The target is [Ribosomal protein uS5]-alanine N-acetyltransferase.

Target sequence: MFGYRIREPECYFITERLIIRLACETDANRLVNYYCRNENFLKPWEPIRDSSYYQLSAWSKRLHIMAEMHRRKSAFHFLLLDKCETEVIGVINFSNVIRGAFQACYLGYSMCEIWQGKGLMYEALIPTIHFMQYQQQMHRIMANYMPHNHRSGNLLKRIGFKPEGYAKAYLQINGEWRDHILMSLITKSNQE

Starting binder sequence: MKKLKLNKKMTVDEVYSAVIEYLDENKEDLSDDVIDSIIQTLEQYDPGIGKQLVEEFDKKGFLE

Predicted structure:
């Protein structure tokens, strides 16, 4: 487990099969390629996007804002990359980071169709969740999934997320309002 | 102090362009809390629809 954390800066992780780092402004082509190649596969699981989402210039602008979010520590958008850092295999996003009495954030993720079923998302979520829990001091991480998304539900359970609710018509996914199972991961105290 | 100028016919890309320009022009005069709220509003609706994004900025009092 700890062998995957061998680098500084703090937001750069090397695992058995992956390099995991924050998205930056030079990643626009990588992200356009990821979303264009996986559009049909991801469509049933994601909100409808306008056409600008698949354009290079639009990603350059999004990445500019995302870099500001990273600098302000209000969100963290990780890329899962091959060892050559040429292809985006998946993404892990920690969003709506609210500090203080709430001290929590939301987790979302997706992966290339061709890389499904190989344990890569589990391999990536372990170091990135640890970073959010202990370096960003998140007390609670929330992740919500549609009930028929069994792969995601099983993955979240394996990581240690516990169900805490059911939200009817929670998000509009692919044009339809979809129920979600509400899951959370509570950070254990490091005190012994 | 300039207001953020958006309209409901803008695409998400056009809203991003306008917000980036606004922040570049006014960052020295805006509090961190205001900047954070503007950026968080973009995050809430990415990859949303431009009309919805503009409506959220309006609700938060950023538009003229």
């Amino acid at each position: 487990m700890f062998g995957y954390r061998i680098r500084e800066p703090e937001c750069y992780f090397i695992t058995e099969r992956l390099i995991i780092r924050l998205a930056c402004e030079t990643d626009a082509n990588r992200l356009v390629n990821y979303y264009c190649r996986n559009e049909n596969f991801l469509k049933p699981w994601e909100p409808i996007r306008d056409s600008s989402y698949y354009q290079l210039s639009a990603w350059s602008k999004r990445l500019h804002i995302m870099a500001e979010m990273h600098r302000r520590k209000s969100a963290f958008h990780f890329l899962l990359l091959d060892k050559c850092e040429t292809e985006v295999i998946g993404v892990i996003n920690f969003s709506n980071v609210i500090r203080g009495a709430f001290q929590a954030c939301y987790l979302g993720y997706s992966m290339c169709e061709i890389w499904q079923g190989k344990g890569l998302m589990y391999e990536a979520l372990i170091p990135t969740i640890h970073f959010m829990q202990y370096q960003q001091q998140m007390h609670r991480i929330m992740a919500n999934y549609m009930p028929h998304n069994h792969r995601s539900g099983n993955l979240l359970k394996r990581i240690g997320f516990k169900p805490e609710g059911y939200a009817k018509a929670y998000l509009q996914i692919n044009g339809e309002w979809r129920d979600h199972i509400l899951m959370s991961l509570i950070t254990k105290s490091n005190q012994e | 102090m300039k207001k953020l100028k958006l309209n409901k016919k803008m695409t998400v890309d056009e809203v991003y362009s306008a917000v980036i320009e606004y922040l570049d022009e006014n960052k020295e005069d805006l509090s961190d809390d205001v900047i954070d709220s503007i950026i968080q509003t973009l995050e809430q609706y990415d990859p949303g629809i431009g009309k919805q994004l503009v409506e959220e900025f309006d609700k938060k009092g950023f538009l003229e």

Every structure and binding outcome here is computed, and none is measured.

Q: The starting binder is the first reference for comparison. Do I20V in helix 1 and D36E in helix 2 together push its predicted affinity up or down?

A: Down, by a lot. In the reference, binder I20 rests against target K61, H64 and I65, and binder D36 forms a salt bridge with target R72. Valine shortens the hydrophobic side chain and glutamate lengthens the acidic one. The candidate cannot be placed reliably on the target, and either mutation could be responsible.

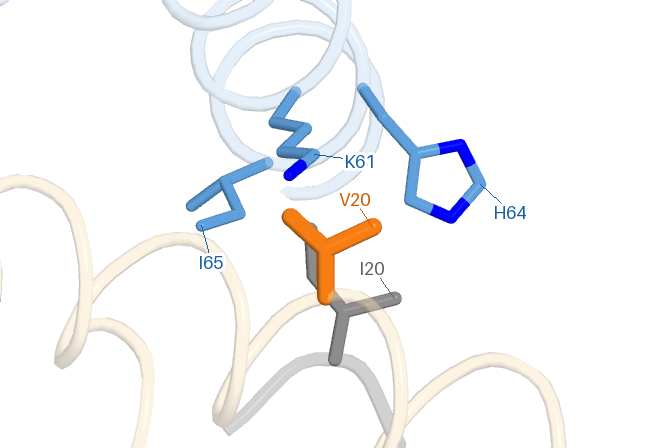
I20V beside target K61, H64 and I65, with the old side chain gray, the new one orange and target residues blue. These views use one predicted model apiece and draw its polar contacts as dashes; only those that persist from model to model count as bonds in the text.

Q: If we swap in I39E, in helix 2, is the binder predicted to hold the target any differently?

A: Yes, it holds on better in the model. Binder I39 lies against target E68 and M69. Glutamate keeps M69, touches I65 and forms a salt bridge with R72, which probably suits this partly greasy, partly charged spot. Elsewhere, binder E43 gains a hydrogen bond to target H77, while binder D32 loses its salt bridge to R72. This candidate becomes the reference.

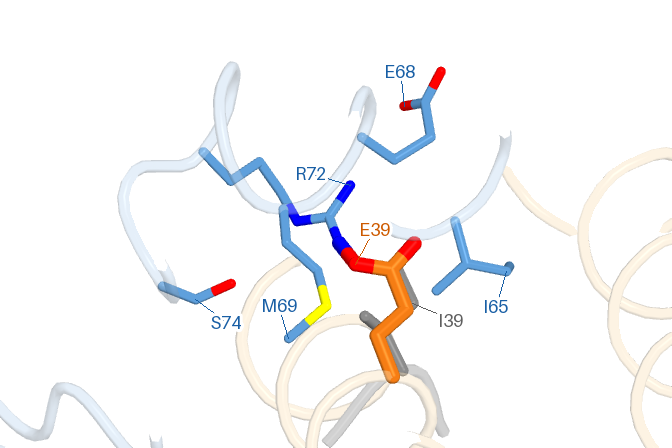
I39E with target I65, E68, M69, R72 and S74.

Q: What is the predicted binding consequence of Q40L, in helix 2?

A: Decline, and a large one. Binder Q40 hydrogen-bonds to the backbone of target S74 and V97. Leucine has no polar group for that job and simply leans on target N96. In this setting, the new contact apparently fails to make up for the lost bonds.

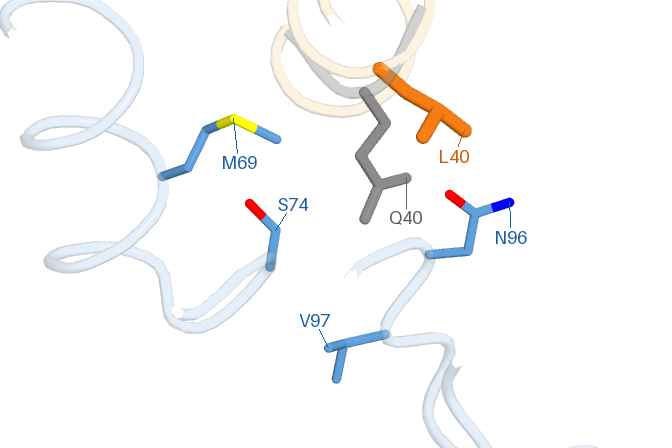
Q40L with target M69, S74, N96 and V97.

Q: Would you expect E39F with Q40E, both in helix 2, to raise or lower affinity?

A: Lower it, the prediction says. Binder F39 spreads over target I65, E68, M69 and R72 but cannot form a salt bridge. Binder E40 lacks glutamine's hydrogen-bond donor, loses the bonds to the target backbone and only grazes N96. Binder D32 regains its pairing with R72, yet the combined polar losses may outweigh that.

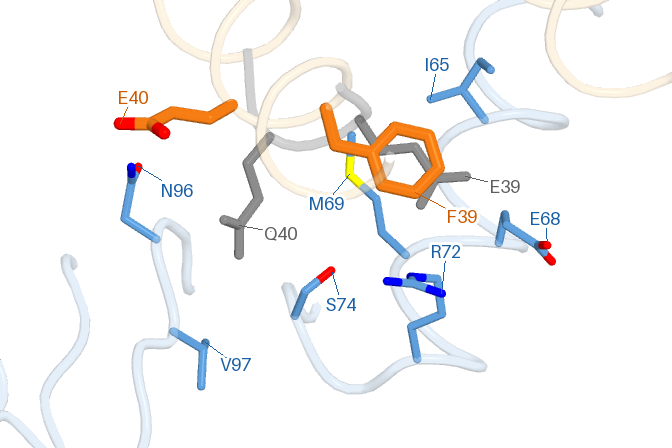
E39F and Q40E with target I65, E68, M69, R72, S74, N96 and V97.

Q: Does V12W, in helix 1, change the binder's modelled hold?

A: Yes, the predicted hold weakens. Binder V12 touches target D50 and hydrogen-bonds to it through its own backbone. Tryptophan gives up both interactions and lies against target A58 and R62 instead, while binder D13 loses contact with A58. The large ring seems to unsettle this end of the helix.

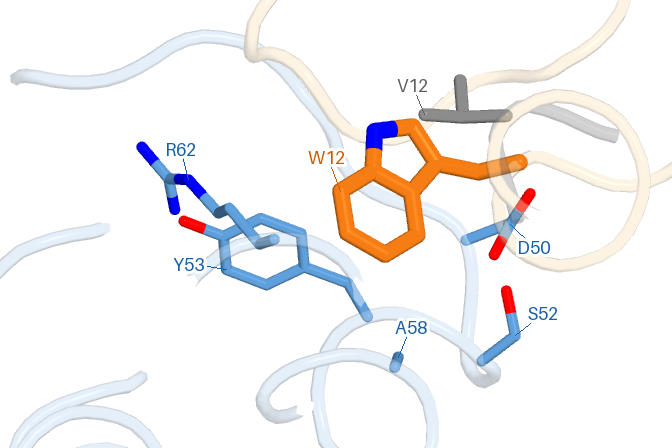
V12W with target D50, S52, Y53, A58 and R62.

Q: What verdict describes the computed effect on binding of E43R in helix 2 plus D46F in the following loop?

A: Decline, a steep one. In the reference, binder E43 hydrogen-bonds to target H77, and binder D46 forms a salt bridge with target R62. The candidate reverses one negative charge and removes the other, and no dependable pose emerges. Losing acids near the target's basic residues is a plausible cause, though the mutations cannot be separated.

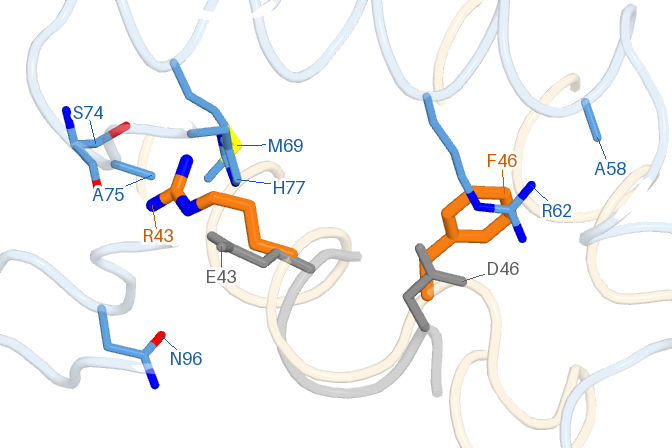
E43R and D46F laid onto the reference pose, with target A58, R62, M69, S74, A75, H77 and N96.

Q: Which way does I20N, in helix 1, move the predicted affinity?

A: Sharply down. Like isoleucine, binder N20 touches target H64 and I65, and it even hydrogen-bonds to the backbone of K61. However, it puts a polar amide in a spot isoleucine fills with hydrocarbon, and binder E39 loses contact with target I65. Hydrophobic bulk appears to matter more here than the added bond.

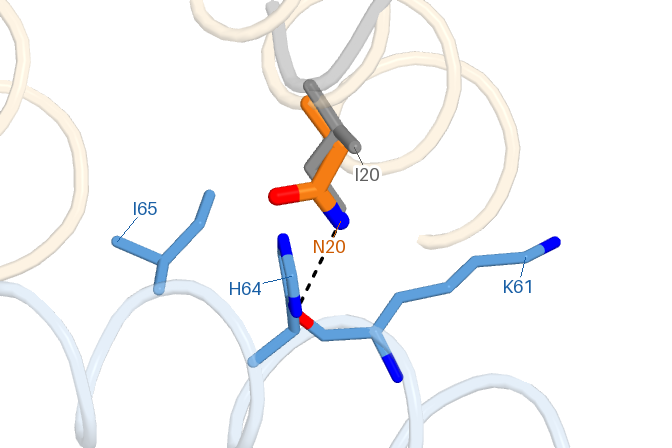
I20N with target K61, H64 and I65.

Q: With I38L and E43M swapped into helix 2, is the binder's grip expected to differ?

A: Yes, the modelled grip is weaker. Binder position 38 has no lasting contact with the target as either residue. Binder M43 trades the hydrogen bond to target H77 for hydrophobic contact with I65, M66 and M69. That may be a poor trade, but an effect of L38 on the binder's own fold cannot be excluded.

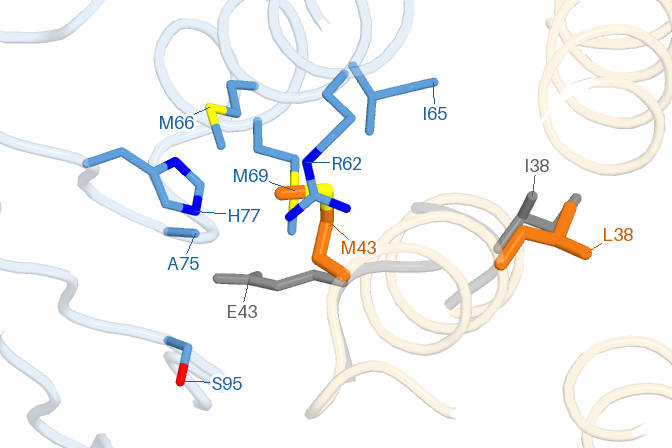
E43M and I38L with target R62, I65, M66, M69, A75, H77 and S95.

Q: Sum up the predicted binding effect of E39G in helix 2 with Q44V in the loop after it.

A: Decline. Binder G39 only brushes target M69, losing the I65 contact and R72 salt bridge, and glycine also tends to destabilize helices. Binder Q44 has no regular target partner, and valine merely skims N96. Binder D32 engages R72 again without rescuing the candidate. Glycine is the likelier cause, although it is not tested alone.

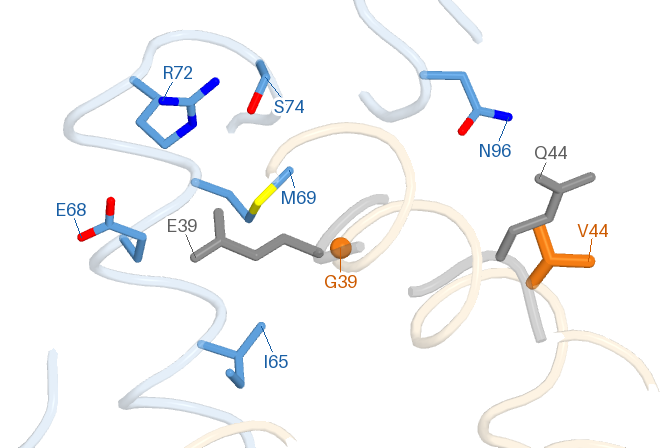
E39G and Q44V with target I65, E68, M69, R72, S74 and N96.

Q: Is D13W, in helix 1, predicted to send affinity up or down?

A: Far down. Binder D13 nestles among target S52, A58 and K61 and forms a salt bridge with the lysine. With tryptophan, the model finds no trustworthy binding arrangement. A bulky, neutral ring probably fits badly where a small acid meets a positive charge.

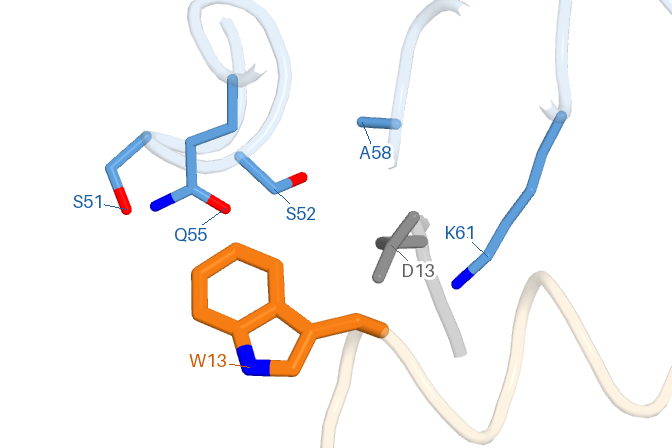
D13W laid onto the reference pose, with target S51, S52, Q55, A58 and K61.

Q: If helix 2 carries E39P and E43Y, does the computed hold change?

A: Yes, much of the predicted hold is lost. These mutations remove the binder acids that meet target R72 and H77. Proline also lacks the backbone hydrogen a helix relies on, and tyrosine adds bulk. The candidate's placement is too uncertain to show which change matters more.

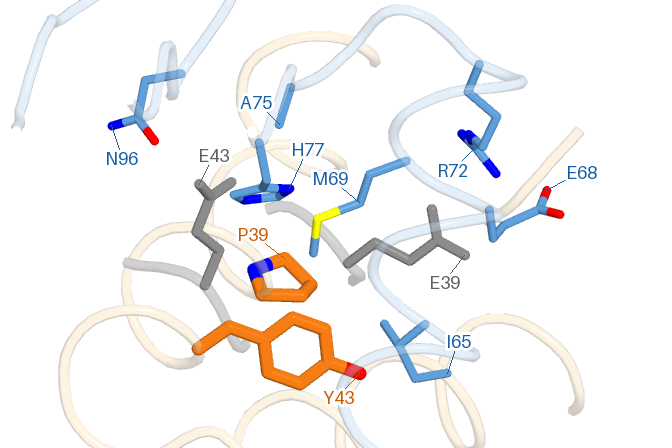
E43Y and E39P with target I65, E68, M69, R72, A75, H77 and N96.

Q: Give a verdict on what Y16F, in helix 1, does to modelled binding.

A: Decline. Both binder rings lie against target K61, R62 and I65, and binder D32 even recovers its salt bridge to R72. The contacts do not explain this result, though tyrosine's hydroxyl may suit the charged surroundings.

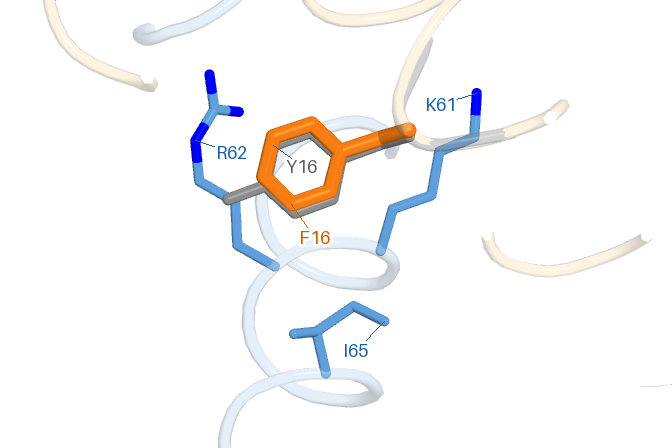
Y16F with target K61, R62 and I65.

Q: Does I49Y, in the loop before helix 3, push the expected affinity up or down?

A: Neither direction, it seems, as the prediction is about level. Binder I49 makes only glancing contact with target D50, and tyrosine finds no stable partner, so there is probably little to lose. Binder D32 reconnects with target R72 to no clear benefit. The reference still carries only I39E.

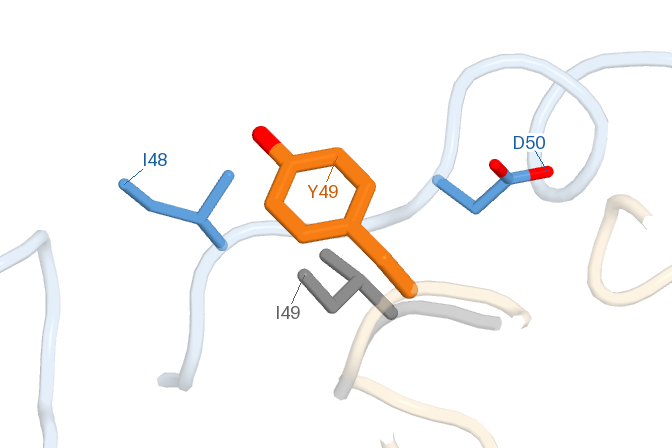
I49Y with target I48 and D50.

Q: If we combine Q40L in helix 2 with I49N in the loop before helix 3, is the binder predicted to hold on differently?

A: Yes, the modelled hold is far better. Binder L40 again exchanges hydrogen bonds to the target backbone for contact with N96. Binder N49 hydrogen-bonds to the backbone of target I48 and settles against D50. Binder T11 now touches target S52, and the backbones of binder V12 and D13 hydrogen-bond to it, although binder D46 loses its salt bridge with target R62.

Since Q40L alone fares badly, adding I49N makes the difference, perhaps because a small amide can anchor to this polar target loop. Without I49N on its own, it is unclear whether L40 helps or is just tolerated. Both mutations enter the new reference.

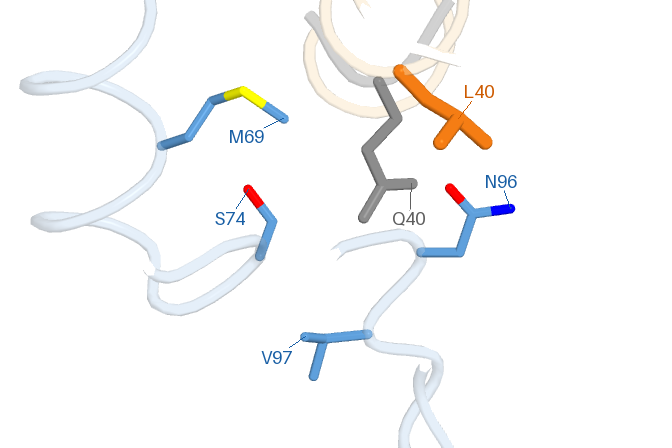
Q40L with target M69, S74, N96 and V97.

Q: How does Y16W, in helix 1, affect predicted binding?

A: Decline. Binder W16 meets the same target residues as tyrosine, K61, R62 and I65. However, binder T11 loses contact with target S52, and binder V12 loses its backbone bonds to D50 and S52. New salt bridges, from binder K27 to target E68 and binder D46 to target R62, do not compensate. The larger ring may nudge the start of helix 1 out of place.

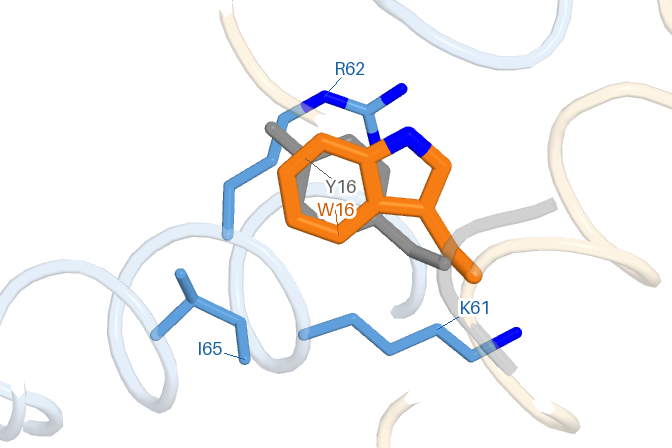
Y16W with target K61, R62 and I65.

Q: What is your guess for L23A, in helix 1: is the computed affinity higher or lower?

A: Much lower. Binder L23 hardly reaches target I65, yet alanine leaves the candidate without a credible pose. So faint a contact does not account for this. The leucine may instead support the binder's own helix packing.

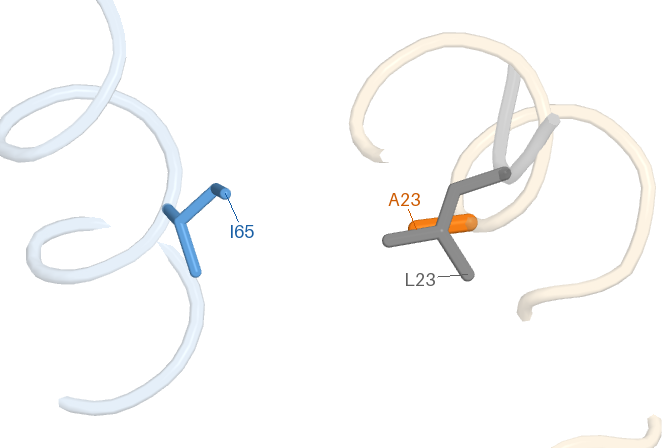
L23A with target I65.

Q: Does swapping in E39W, in helix 2, alter the predicted hold on the target?

A: Yes, it slackens in the model. Binder W39 covers target I65, E68, M69 and R72 but gives up the salt bridge. Other contacts rearrange: binder Y16 gains a hydrogen bond to target R62, while binder L40 and Y45 leave target N96 and L171. As with phenylalanine, broader coverage seems a poor substitute for charge pairing.

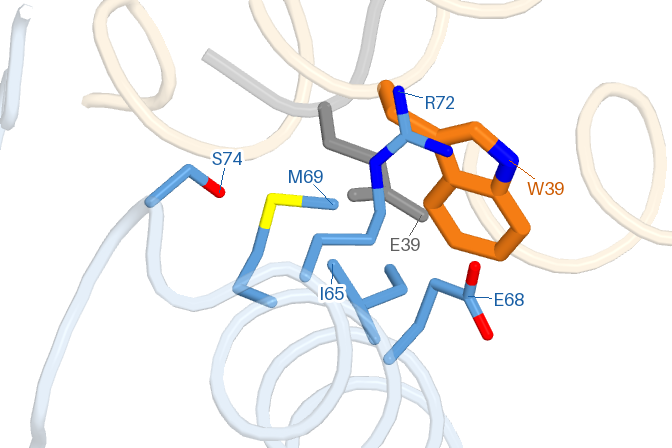
E39W with target I65, E68, M69, R72 and S74.

The best design overall carries I39E, Q40L and I49N. It is predicted to bind far better than the starting binder, with a confidently modelled interface.

Final binder sequence: MKKLKLNKKMTVDEVYSAVIEYLDENKEDLSDDVIDSIELTLEQYDPGNGKQLVEEFDKKGFLE

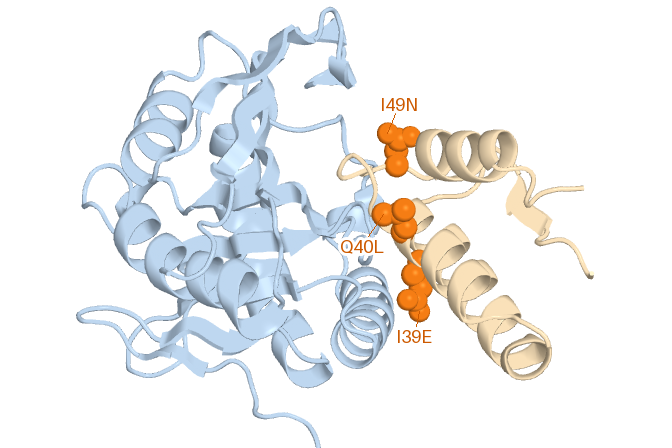
The whole final complex, with the target pale blue, the binder pale orange and side chains that differ from the start as orange spheres.

The predictions favor a binder that covers the target's helical surface around I65 and M69 while pairing acids with the positive charges beside it. On binder helix 1, that means compact V12 by target D50 and S52, acidic D13 at K61, tyrosine at 16, and hydrophobic I20 and L23. On helix 2, they favor E39 at target R72. Binder D36 at R72 and E43 at H77 also look worth keeping, though each is changed only alongside another mutation. In the following loop, they favor small, polar N49 against target I48 and D50, with L40 supported only in its company.

The predictions disfavor tryptophan at binder positions 12, 13, 16 and 39, phenylalanine at 16, asparagine at 20, alanine at 23, and Q40L on its own. Touching more of this target is not enough to improve predicted binding when it costs a well-placed charge or a hydrogen bond to the target's loops.